Predicted effects of interface replacements in a minibinder against phosphoglycerate mutase

Target, phosphoglycerate mutase from Alphaproteobacteria: MTQDWYWVRHGPTHAKGMVGWTDLPADLGDTAALARLATYLPAAARVVSSDLTRAATTADAIAAGRLRLPHAPALREMHFGAWEMRHHAEIEAEDRDRIFAFWDQPGDVAPPGGESWNTLRTRVDGWVDAQATPGPLVAVAHFGVILTQVQRALGVTAREAFAHKIDNLSVTHLRRTGTAWQVETINHLP
Starting binder, the first template: EEEEEEDDDDEEEEREEALEFLKKLARRVLRYAEDDDDDTIFFALRYFFMYAKSKGVPRDEAKDVLKKFLEDNDDDDDSLLLLR

Predicted starting complex, target first:
């Protein structure tokens, strides 16, 4: 069984801060970019998104007659908990050791009430692995979500994965054959 | 017996190379600050600090490299206030 996963990062929010689960809308004003994206993606693909507004509305904008699957909460961005929409300096003044560990020890360190990198990986991997239908799938999601899948497909450390940029409205194409993953493209702007 | 006096020189050279590369990563952070979403900047900061740790650069020293770079290249952009 072969699946072609086309990961799309939602349109920009223009927000300043760790947005995470804060449900900000996407700016979908670049209609030319959205049209190029919709044309680039396989016509036969089914389309799923996270249930966060910025992902769902981006998925709607590029659906172009494709079958929309129910929203997948498992595809939400990392939850930054109490740190959402806060300045680094403010958080550092409150809990310096924790925010630095969160920066430089990707794994099990989480913001208060939020998610660690490993928690994010586990929920995204679990949902992706449960998808049984072969063929192309467009998944509109978020920077961290897409990086978890790049990390798995390349078989690299989190540090190596974080070297990649994932632009708004970019496509990251990962192919699954059985349990094996192959990277076709990362961060392609149609 | 042969002393490894050169070990201190090698460590200092590796530290200097790491600090130089951190400046390149600081430039990457600045470019991400010009993006429309701060989630991008967040992952650039994680990479910056993970690299520093992998090379034994203390957190305060790494932060100082980032602060000095932003001070030297700051256009008074609101997106860069996140880092101050």
């Amino acid at each position: 069984m072969t699946q072609d996963w086309y990961w799309v990062r939602h349109g920009p929010t223009h927000a300043k801060g760790m947005v995470g689960w804060t449900d900000l809308p996407a700016d979908l004003g670049d209609t030319a970019a959205l049209a190029r994206l919709a044309t680039y993606l396989p016509a036969a693909a089914r389309v799923v998104s996270s249930d966060l507004t910025r992902a769902a509305t981006t998925a709607d904008a590029i659906a172009a007659g494709r079958l929309r699957l129910p929203h997948a909460p498992a595809l939400r961005e990392m939850h930054f908990g109490a740190w959402e929409m806060r300045h680094h300096a403010e958080i550092e003044a409150e809990d310096r050791d924790r925010i630095f560990a969160f920066w430089d020890q990707p794994g099990d360190v989480a913001p208060p009430g939020g998610e660690s990198w490993n928690t994010l990986r586990t929920r995204v991997d679990g949902w992706v692995d449960a998808q049984a239908t072969p063929g192309p799938l467009v998944a509109v999601a978020h920077f961290g979500v897409i990086l978890t899948q790049v990390q798995r497909a390349l078989g690299v450390t989190a540090r190596e994965a974080f070297a990649h940029k994932i632009d708004n409205l970019s496509v990251t194409h990962l192919r699954r054959t059985g349990t094996a993953w192959q990277v076709e493209t990362i961060n392609h702007l149609p | 017996e042969e002393e490894e006096e050169e070990d201190d020189d090698d460590e200092e050279e590796e530290r200097e190379e790491a600090l130089e590369f951190l400046k390149k990563l600081a430039r990457r952070v600045l470019r991400y600050a010009e993006d429309d979403d701060d989630d991008t900047i967040f992952f650039a900061l994680r990479y910056f600090f993970m690299y520093a740790k992998s090379k034994g650069v203390p957190r305060d020293e790494a932060k100082d490299v980032l602060k000095k770079f932003l001070e030297d290249n700051d256009d008074d952009d609101d997106s860069l206030l996140l880092l101050r």

Every structure and outcome here is computed: a structure prediction model's interface score, not a laboratory assay, decides how each replacement is judged.

Round 1. Y32L changes a residue in the binder's first helix. In the template, Y32 lies against the target's K165. The replacement is predicted to be harmful, and the template stays as it is. L32 still rests on K165, but contacts made by other binder residues disappear: D39 with V19, L45 with W103 and L82 with H87. The contacts at position 32 itself do not explain the result.

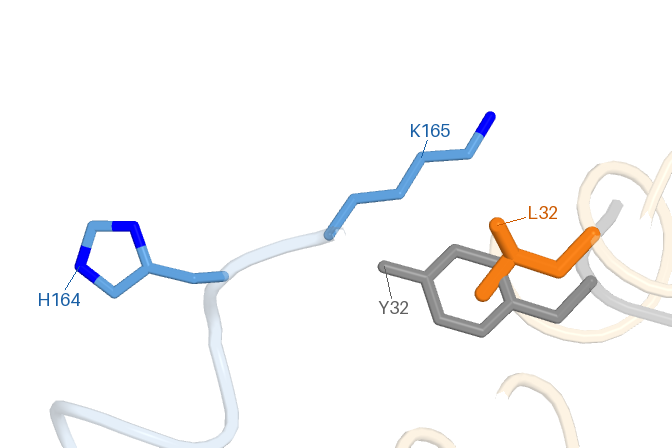
Close-up of Y32L, with the old side chain in gray, the new one in orange and target residues H164 and K165 in blue. Only one of the repeated predictions is pictured each time, with dashes for its possible hydrogen bonds; the discussion ignores those that don't recur across predictions.

Round 2. Four replacements come together: A33K, D37E, K53E and K63Q. In the template, A33 sits near K16 of the target with little contact, D37 forms a salt bridge with R9 and a hydrogen bond with N168, K53 lies along D104 and Q105, and K63 pairs with E92. The modelled interface deteriorates, so the template is kept. E37 holds on to R9 and adds hydrogen bonds around T13 and H14, while K33 finds no lasting partner. Q63 only hydrogen-bonds to E92 and R96. A likely contributor is charge, since E53 now sits beside the acidic D104, but the four are not separated.

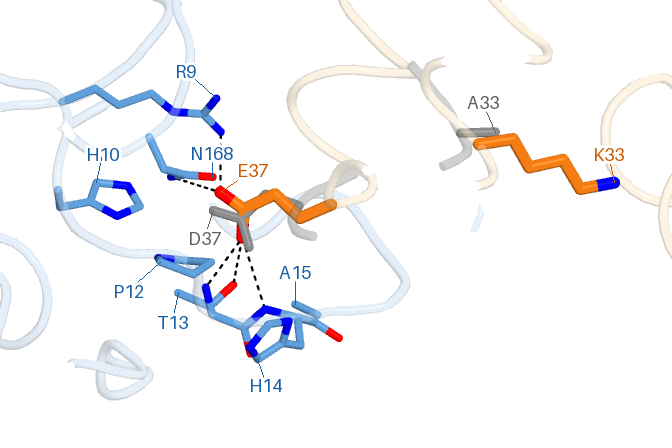
Close-up of D37E and A33K, with target residues R9, H10, P12, T13, H14, A15 and N168.

Round 3. Y32E is paired with F42Y. Y32 touches K165, and F42, in the second helix, reaches M18, F80, F102 and W103 of the target. Together the replacements are predicted to be neutral, and the template does not change. E32 has only marginal contact with K165, and Y42 shifts to G17 and M18. The hydrophobic contacts lost at position 42 would suggest a penalty, and the contacts do not show what offsets it.

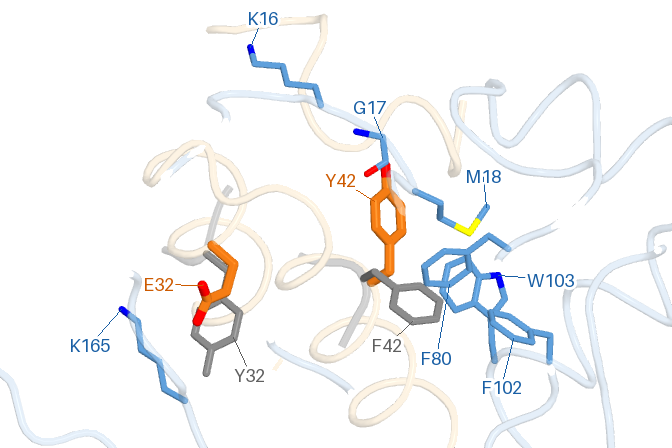
Close-up of F42Y and Y32E, with target residues K16, G17, M18, F80, F102, W103 and K165.

Round 4. D39Y and F43L are made together. D39, in the loop before the second helix, hydrogen-bonds through its side chain to the backbone of V19 and lies close to the like-charged E77. F43 fills a site formed by F143, G144, L147 and F162. The predicted effect is negative, and the template stands. Y39 gains a hydrogen bond to E77 and touches F80 and F143, yet L43 keeps only F143. The smaller, non-aromatic side chain at 43 probably costs contact, though the pair is not tested apart.

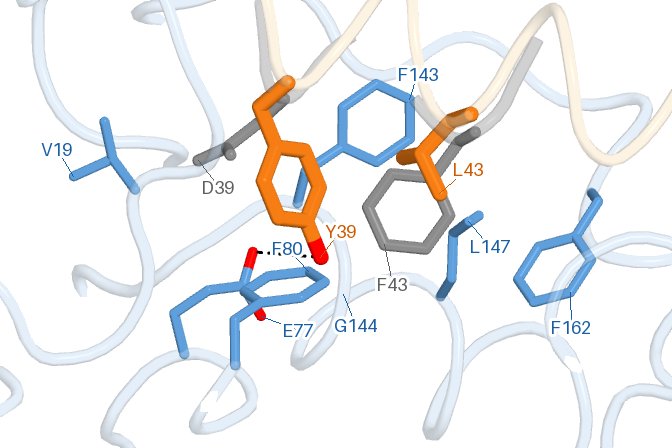
Close-up of D39Y and F43L, with target residues V19, E77, F80, F143, G144, L147 and F162.

Round 5. This round combines M50R, K53E, K63N and R84F. M50 touches D104, P106, R159 and F162; K53 lies on D104 and Q105; K63 forms a salt bridge with E92; R84, near the end of the chain, has slight contact with A89. The modelled interaction gets much weaker, to the point that the model no longer places these residues with confidence, and the template is retained. Charge offers a plausible reason, as R50 would face R159 and E53 would face D104. No single replacement can be blamed.

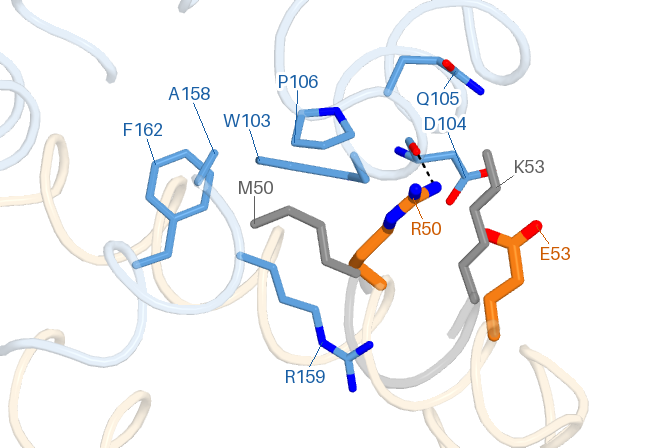
Close-up of M50R and K53E, with target residues W103, D104, Q105, P106, A158, R159 and F162.

Round 6. D38E lengthens an acidic side chain in the loop. D38 pairs backbone to backbone with A15, hydrogen-bonds through its side chain to the backbone of G17, and touches K16. The replacement is predicted to be harmless, neither better nor worse, so the template remains. E38 keeps the backbone pairing and extends its contact to M18, but loses the hydrogen bond to G17. The retained pairing and unchanged charge probably account for the similar result.

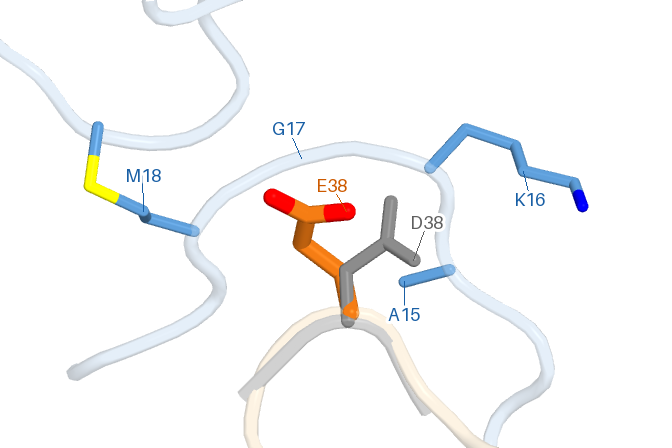
Close-up of D38E, with target residues A15, K16, G17 and M18.

Round 7. A33N joins F42Y. A33 is close to K16 but hardly in contact, and F42 again covers M18, F80, F102 and W103. The predicted effect is neutral, leaving the template in place. N33 forms a hydrogen bond to K16 through its backbone, and Y42 once more settles on G17 and M18. Keeping an aromatic ring at 42 may be enough to hold the prediction level.

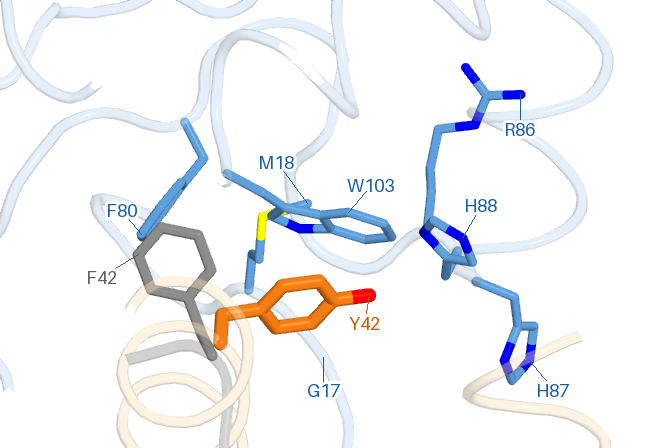
Close-up of F42Y, with target residues G17, M18, F80, R86, H87, H88 and W103.

Round 8. R28Y and R59L remove two arginines. R28 hydrogen-bonds through its side chain to the backbone of F162, while R59, in the third helix, lies on F100 and forms a salt bridge with D104. The pair is predicted to be strongly deleterious, and the template is not replaced. Neither new residue is placed with confidence. Leucine cannot answer the charge of D104, which is a likely part of the loss, although R28Y may contribute as well.

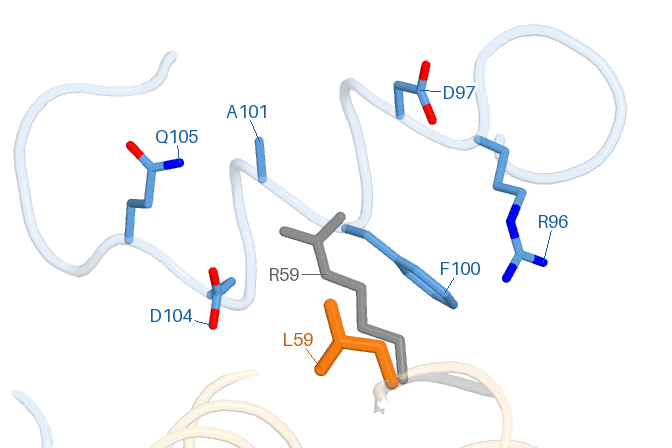
Close-up of R59L, with target residues R96, D97, F100, A101, D104 and Q105.

Round 9. Y32F takes only the hydroxyl group from Y32, which rests on K165. The modelled interface neither improves nor deteriorates, and the template is unchanged. F32 keeps the contact with K165. The hydroxyl therefore seems dispensable, and its absence is unlikely to be what made leucine harmful here.

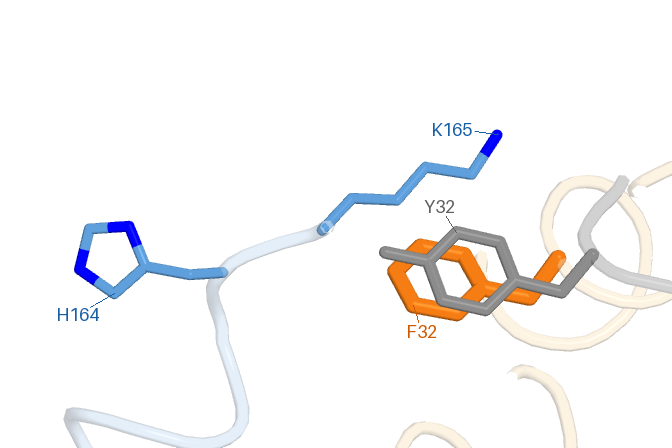
Close-up of Y32F, with target residues H164 and K165.

Round 10. D37W exchanges an acidic loop residue for a large aromatic one. D37 forms a salt bridge with R9, touches P12 and hydrogen-bonds to N168. Even so, the replacement is predicted to be neutral, and the template carries on. W37 lies against K16 instead. Elsewhere, D78 gains a salt bridge with K16 and R84 pairs through its backbone with A89, while D36 loses H14 and L82 loses H87. The new contacts may compensate for the lost salt bridge.

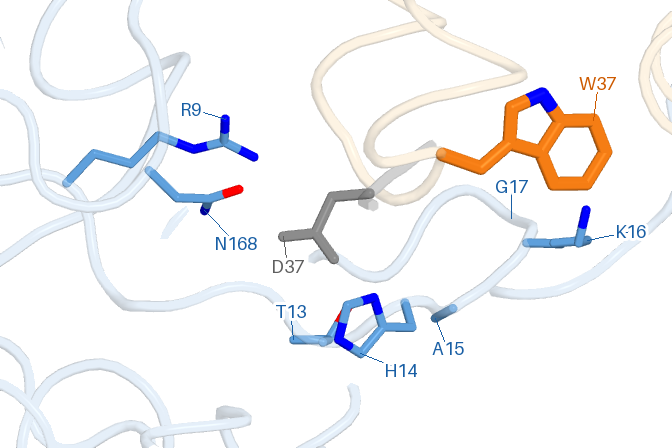
Close-up of D37W, with target residues R9, T13, H14, A15, K16, G17 and N168.

Round 11. K53Q and R59E are introduced together. K53 touches D104 and Q105, and R59 combines contact with F100 and a salt bridge to D104. The modelled interaction gets far weaker, and the template is kept. Neither residue has a confident position afterward. E59 would set a negative charge against D104 where an attraction had been, which is the likeliest reason, though K53Q is not ruled out.

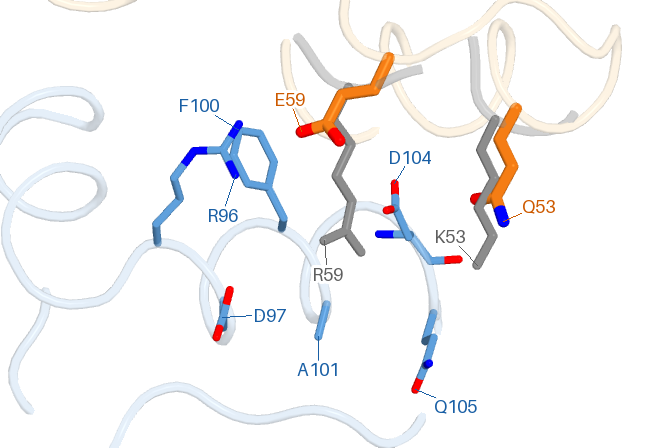
Close-up of R59E and K53Q, with target residues R96, D97, F100, A101, D104 and Q105.

Round 12. F43N, R46E, Y47H and L81F arrive as a group. F43 sits among F143, G144, L147 and F162; R46 hydrogen-bonds to the backbone of F102 and lies on W103; Y47 touches R159, F162 and A163; L81 is near H87 with little contact. The group is predicted to be severely harmful, and the template stays. The interface is no longer confidently modelled. A polar asparagine suits the largely hydrophobic site around F143 poorly, but the group hides each member's share.

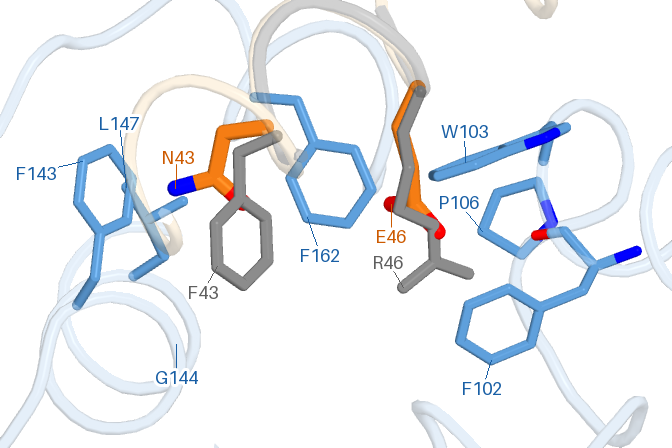
Close-up of R46E and F43N, laid onto the earlier design's pose, with target residues F102, W103, P106, F143, G144, L147 and F162.

Round 13. D38S returns to the loop residue that pairs with the backbone of A15 and touches K16 and G17. The replacement is predicted to be beneficial, and the design with S38 becomes the template. S38 keeps the backbone pairing and adds side-chain hydrogen bonds to the backbone of A15 and to K16. Nearby, D39 gains a salt bridge with R9 and moves away from E77, and Y32 reaches F143. The small, uncharged serine may let the loop settle more closely, whereas the longer glutamate makes no difference.

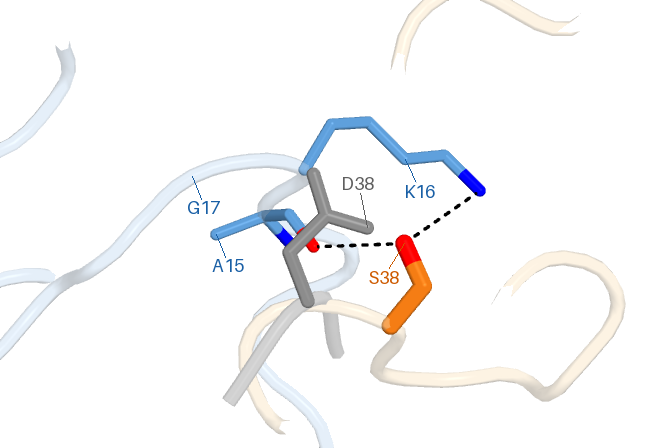
Close-up of D38S, with target residues A15, K16 and G17.

Round 14. On the S38 template, R28L, D36L, F43I and F49Y are combined. R28 hydrogen-bonds to the backbone of F162 and A163, D36 touches P12 and hydrogen-bonds to H14 through its backbone, F43 lies on F143, G144 and F162, and F49 covers F100 and W103. The modelled interface deteriorates sharply, so S38 alone is carried forward. None of the new residues is confidently placed. The loss of arginine's hydrogen bonds at 28 is one plausible cause among several.

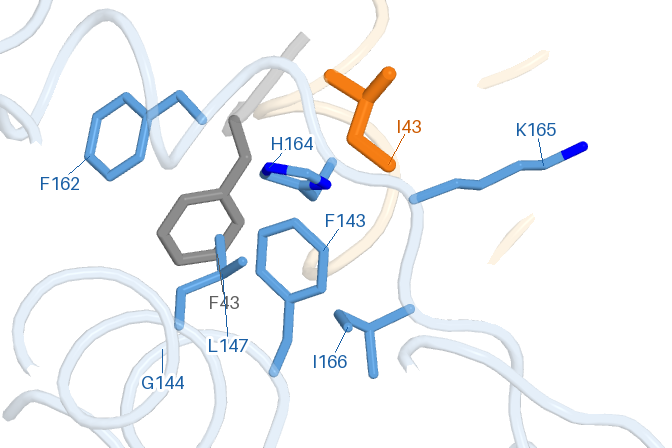
Close-up of F43I, with target residues F143, G144, L147, F162, H164, K165 and I166.

Round 15. F42V and Y47H both fall in the second helix. In the current template F42 touches only M18, and Y47 lies on R159, F162 and A163. The predicted effect is positive, and both replacements enter the template. V42 reaches M18, F80 and F102, while H47 keeps the contacts of the tyrosine. The compact, hydrophobic valine probably fits this greasy patch well, though the two replacements share the credit. Some loop contacts weaken, including the backbone pairing of D39 with A15.

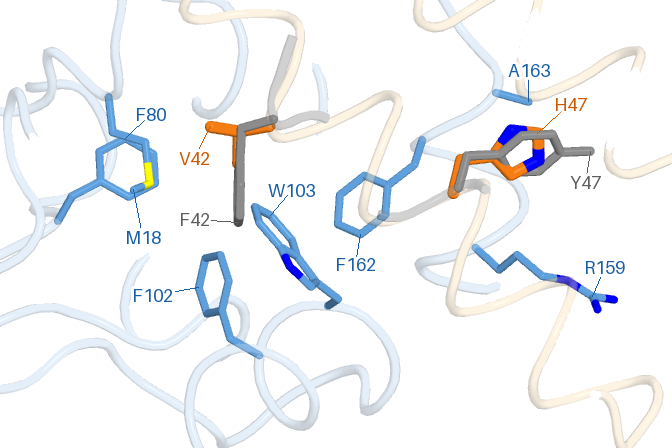
Close-up of F42V and Y47H, with target residues M18, F80, F102, W103, R159, F162 and A163.

Round 16. D36E, F43Y, M50S and K53R are added together. D36 touches P12 and H14, F43 fills the site around F143 and F162, M50 lies on D104, P106, R159 and F162, and K53 touches D104. The modelled interaction gets stronger, and all four replacements join the template. Y43 keeps its predecessor's contacts and adds a hydrogen bond to E77. R53 extends to Q105, S50 gives up only F162, and E36 stays on P12 and H14 despite nearing D27. The added polar contact at 43 is a reasonable explanation, but it is not isolated.

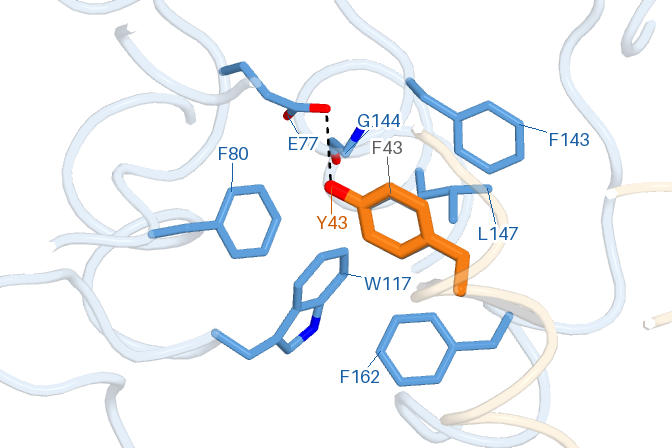
Close-up of F43Y, with target residues E77, F80, W117, F143, G144, L147 and F162.

Round 17. L81D alters a loop residue at the edge of the interface, where L81 has slight contact with H87. It is predicted to be harmless, with no gain, and the template is left alone. D81 hydrogen-bonds to H87 through its backbone. Such a peripheral position probably has little influence on the prediction.

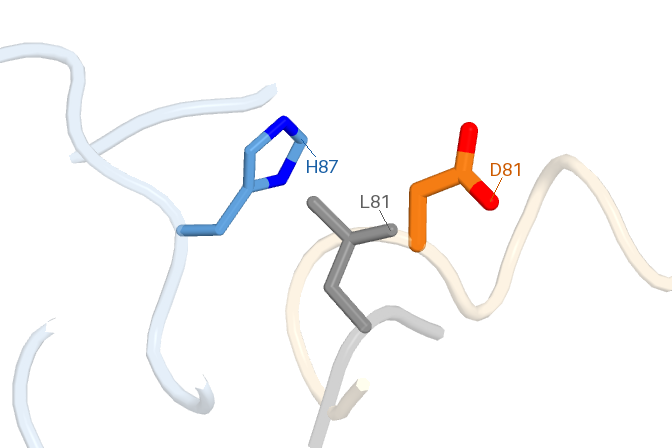
Close-up of L81D, with target residue H87.

Round 18. H47L and S50R are tried as a pair. H47 touches R159, F162 and A163, and S50 lies on D104, P106 and R159. The pair is predicted to be highly deleterious, and the template is unchanged. Neither new residue is modelled with confidence. Arginine at 50 would again bring a positive charge toward R159, a likely but unproven cause, since H47L is present too.

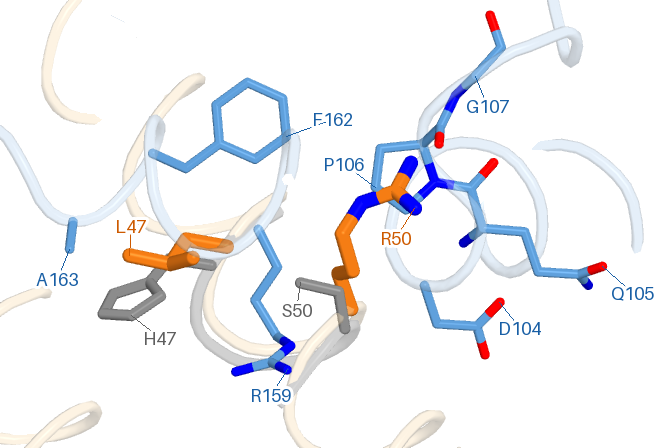
Close-up of S50R and H47L, laid onto the earlier design's pose, with target residues D104, Q105, P106, G107, R159, F162 and A163.

The overall best design is the template from round 16, carrying D36E, D38S, F42V, F43Y, Y47H, M50S and K53R. It is predicted to be far better than the starting binder: EEEEEEDDDDEEEEREEALEFLKKLARRVLRYAEDEDSDTIVYALRHFFSYARSKGVPRDEAKDVLKKFLEDNDDDDDSLLLLR

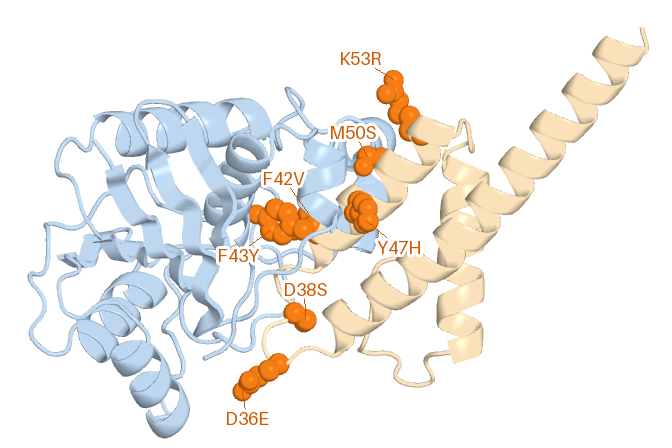
The whole final complex, with the target in pale blue, the binder in pale orange and the side chains that differ from the start as orange spheres.

What the predictions favor is a second helix that presents hydrophobic and aromatic side chains, framed by well-placed charges. Position 43 appears to need an aromatic residue against F143, G144, L147 and F162. Tyrosine there can also reach E77, while leucine, asparagine and isoleucine appear only in losing combinations. Position 42 is more forgiving: valine belongs to the best design, and tyrosine is tolerated against M18. F49 lies on F100 and W103, and its one replacement, tyrosine, occurs in a group that fails.

Arginine looks valuable at 28, 46 and 59, where it meets the backbone of F162 and A163, the backbone of F102, and D104, respectively. Every replacement at these positions falls in a strongly harmful combination, so their individual weights remain uncertain. Lysine or arginine suits position 53 beside D104, and lysine suits 63 opposite E92; acidic or neutral substitutes there occur only in losing groups. Position 50 accepts methionine or serine, but arginine next to R159 is best avoided, as both combinations containing it fail badly.

In the loop, a small serine at 38 is the clearest lesson, because it is predicted to help on its own. Its neighbors D37 and D39 can pair with R9, although tryptophan at 37 is also tolerated. At 32, tyrosine and phenylalanine are equivalent and leucine is worse, for reasons the contacts leave open. Position 81 matters little when leucine becomes aspartate.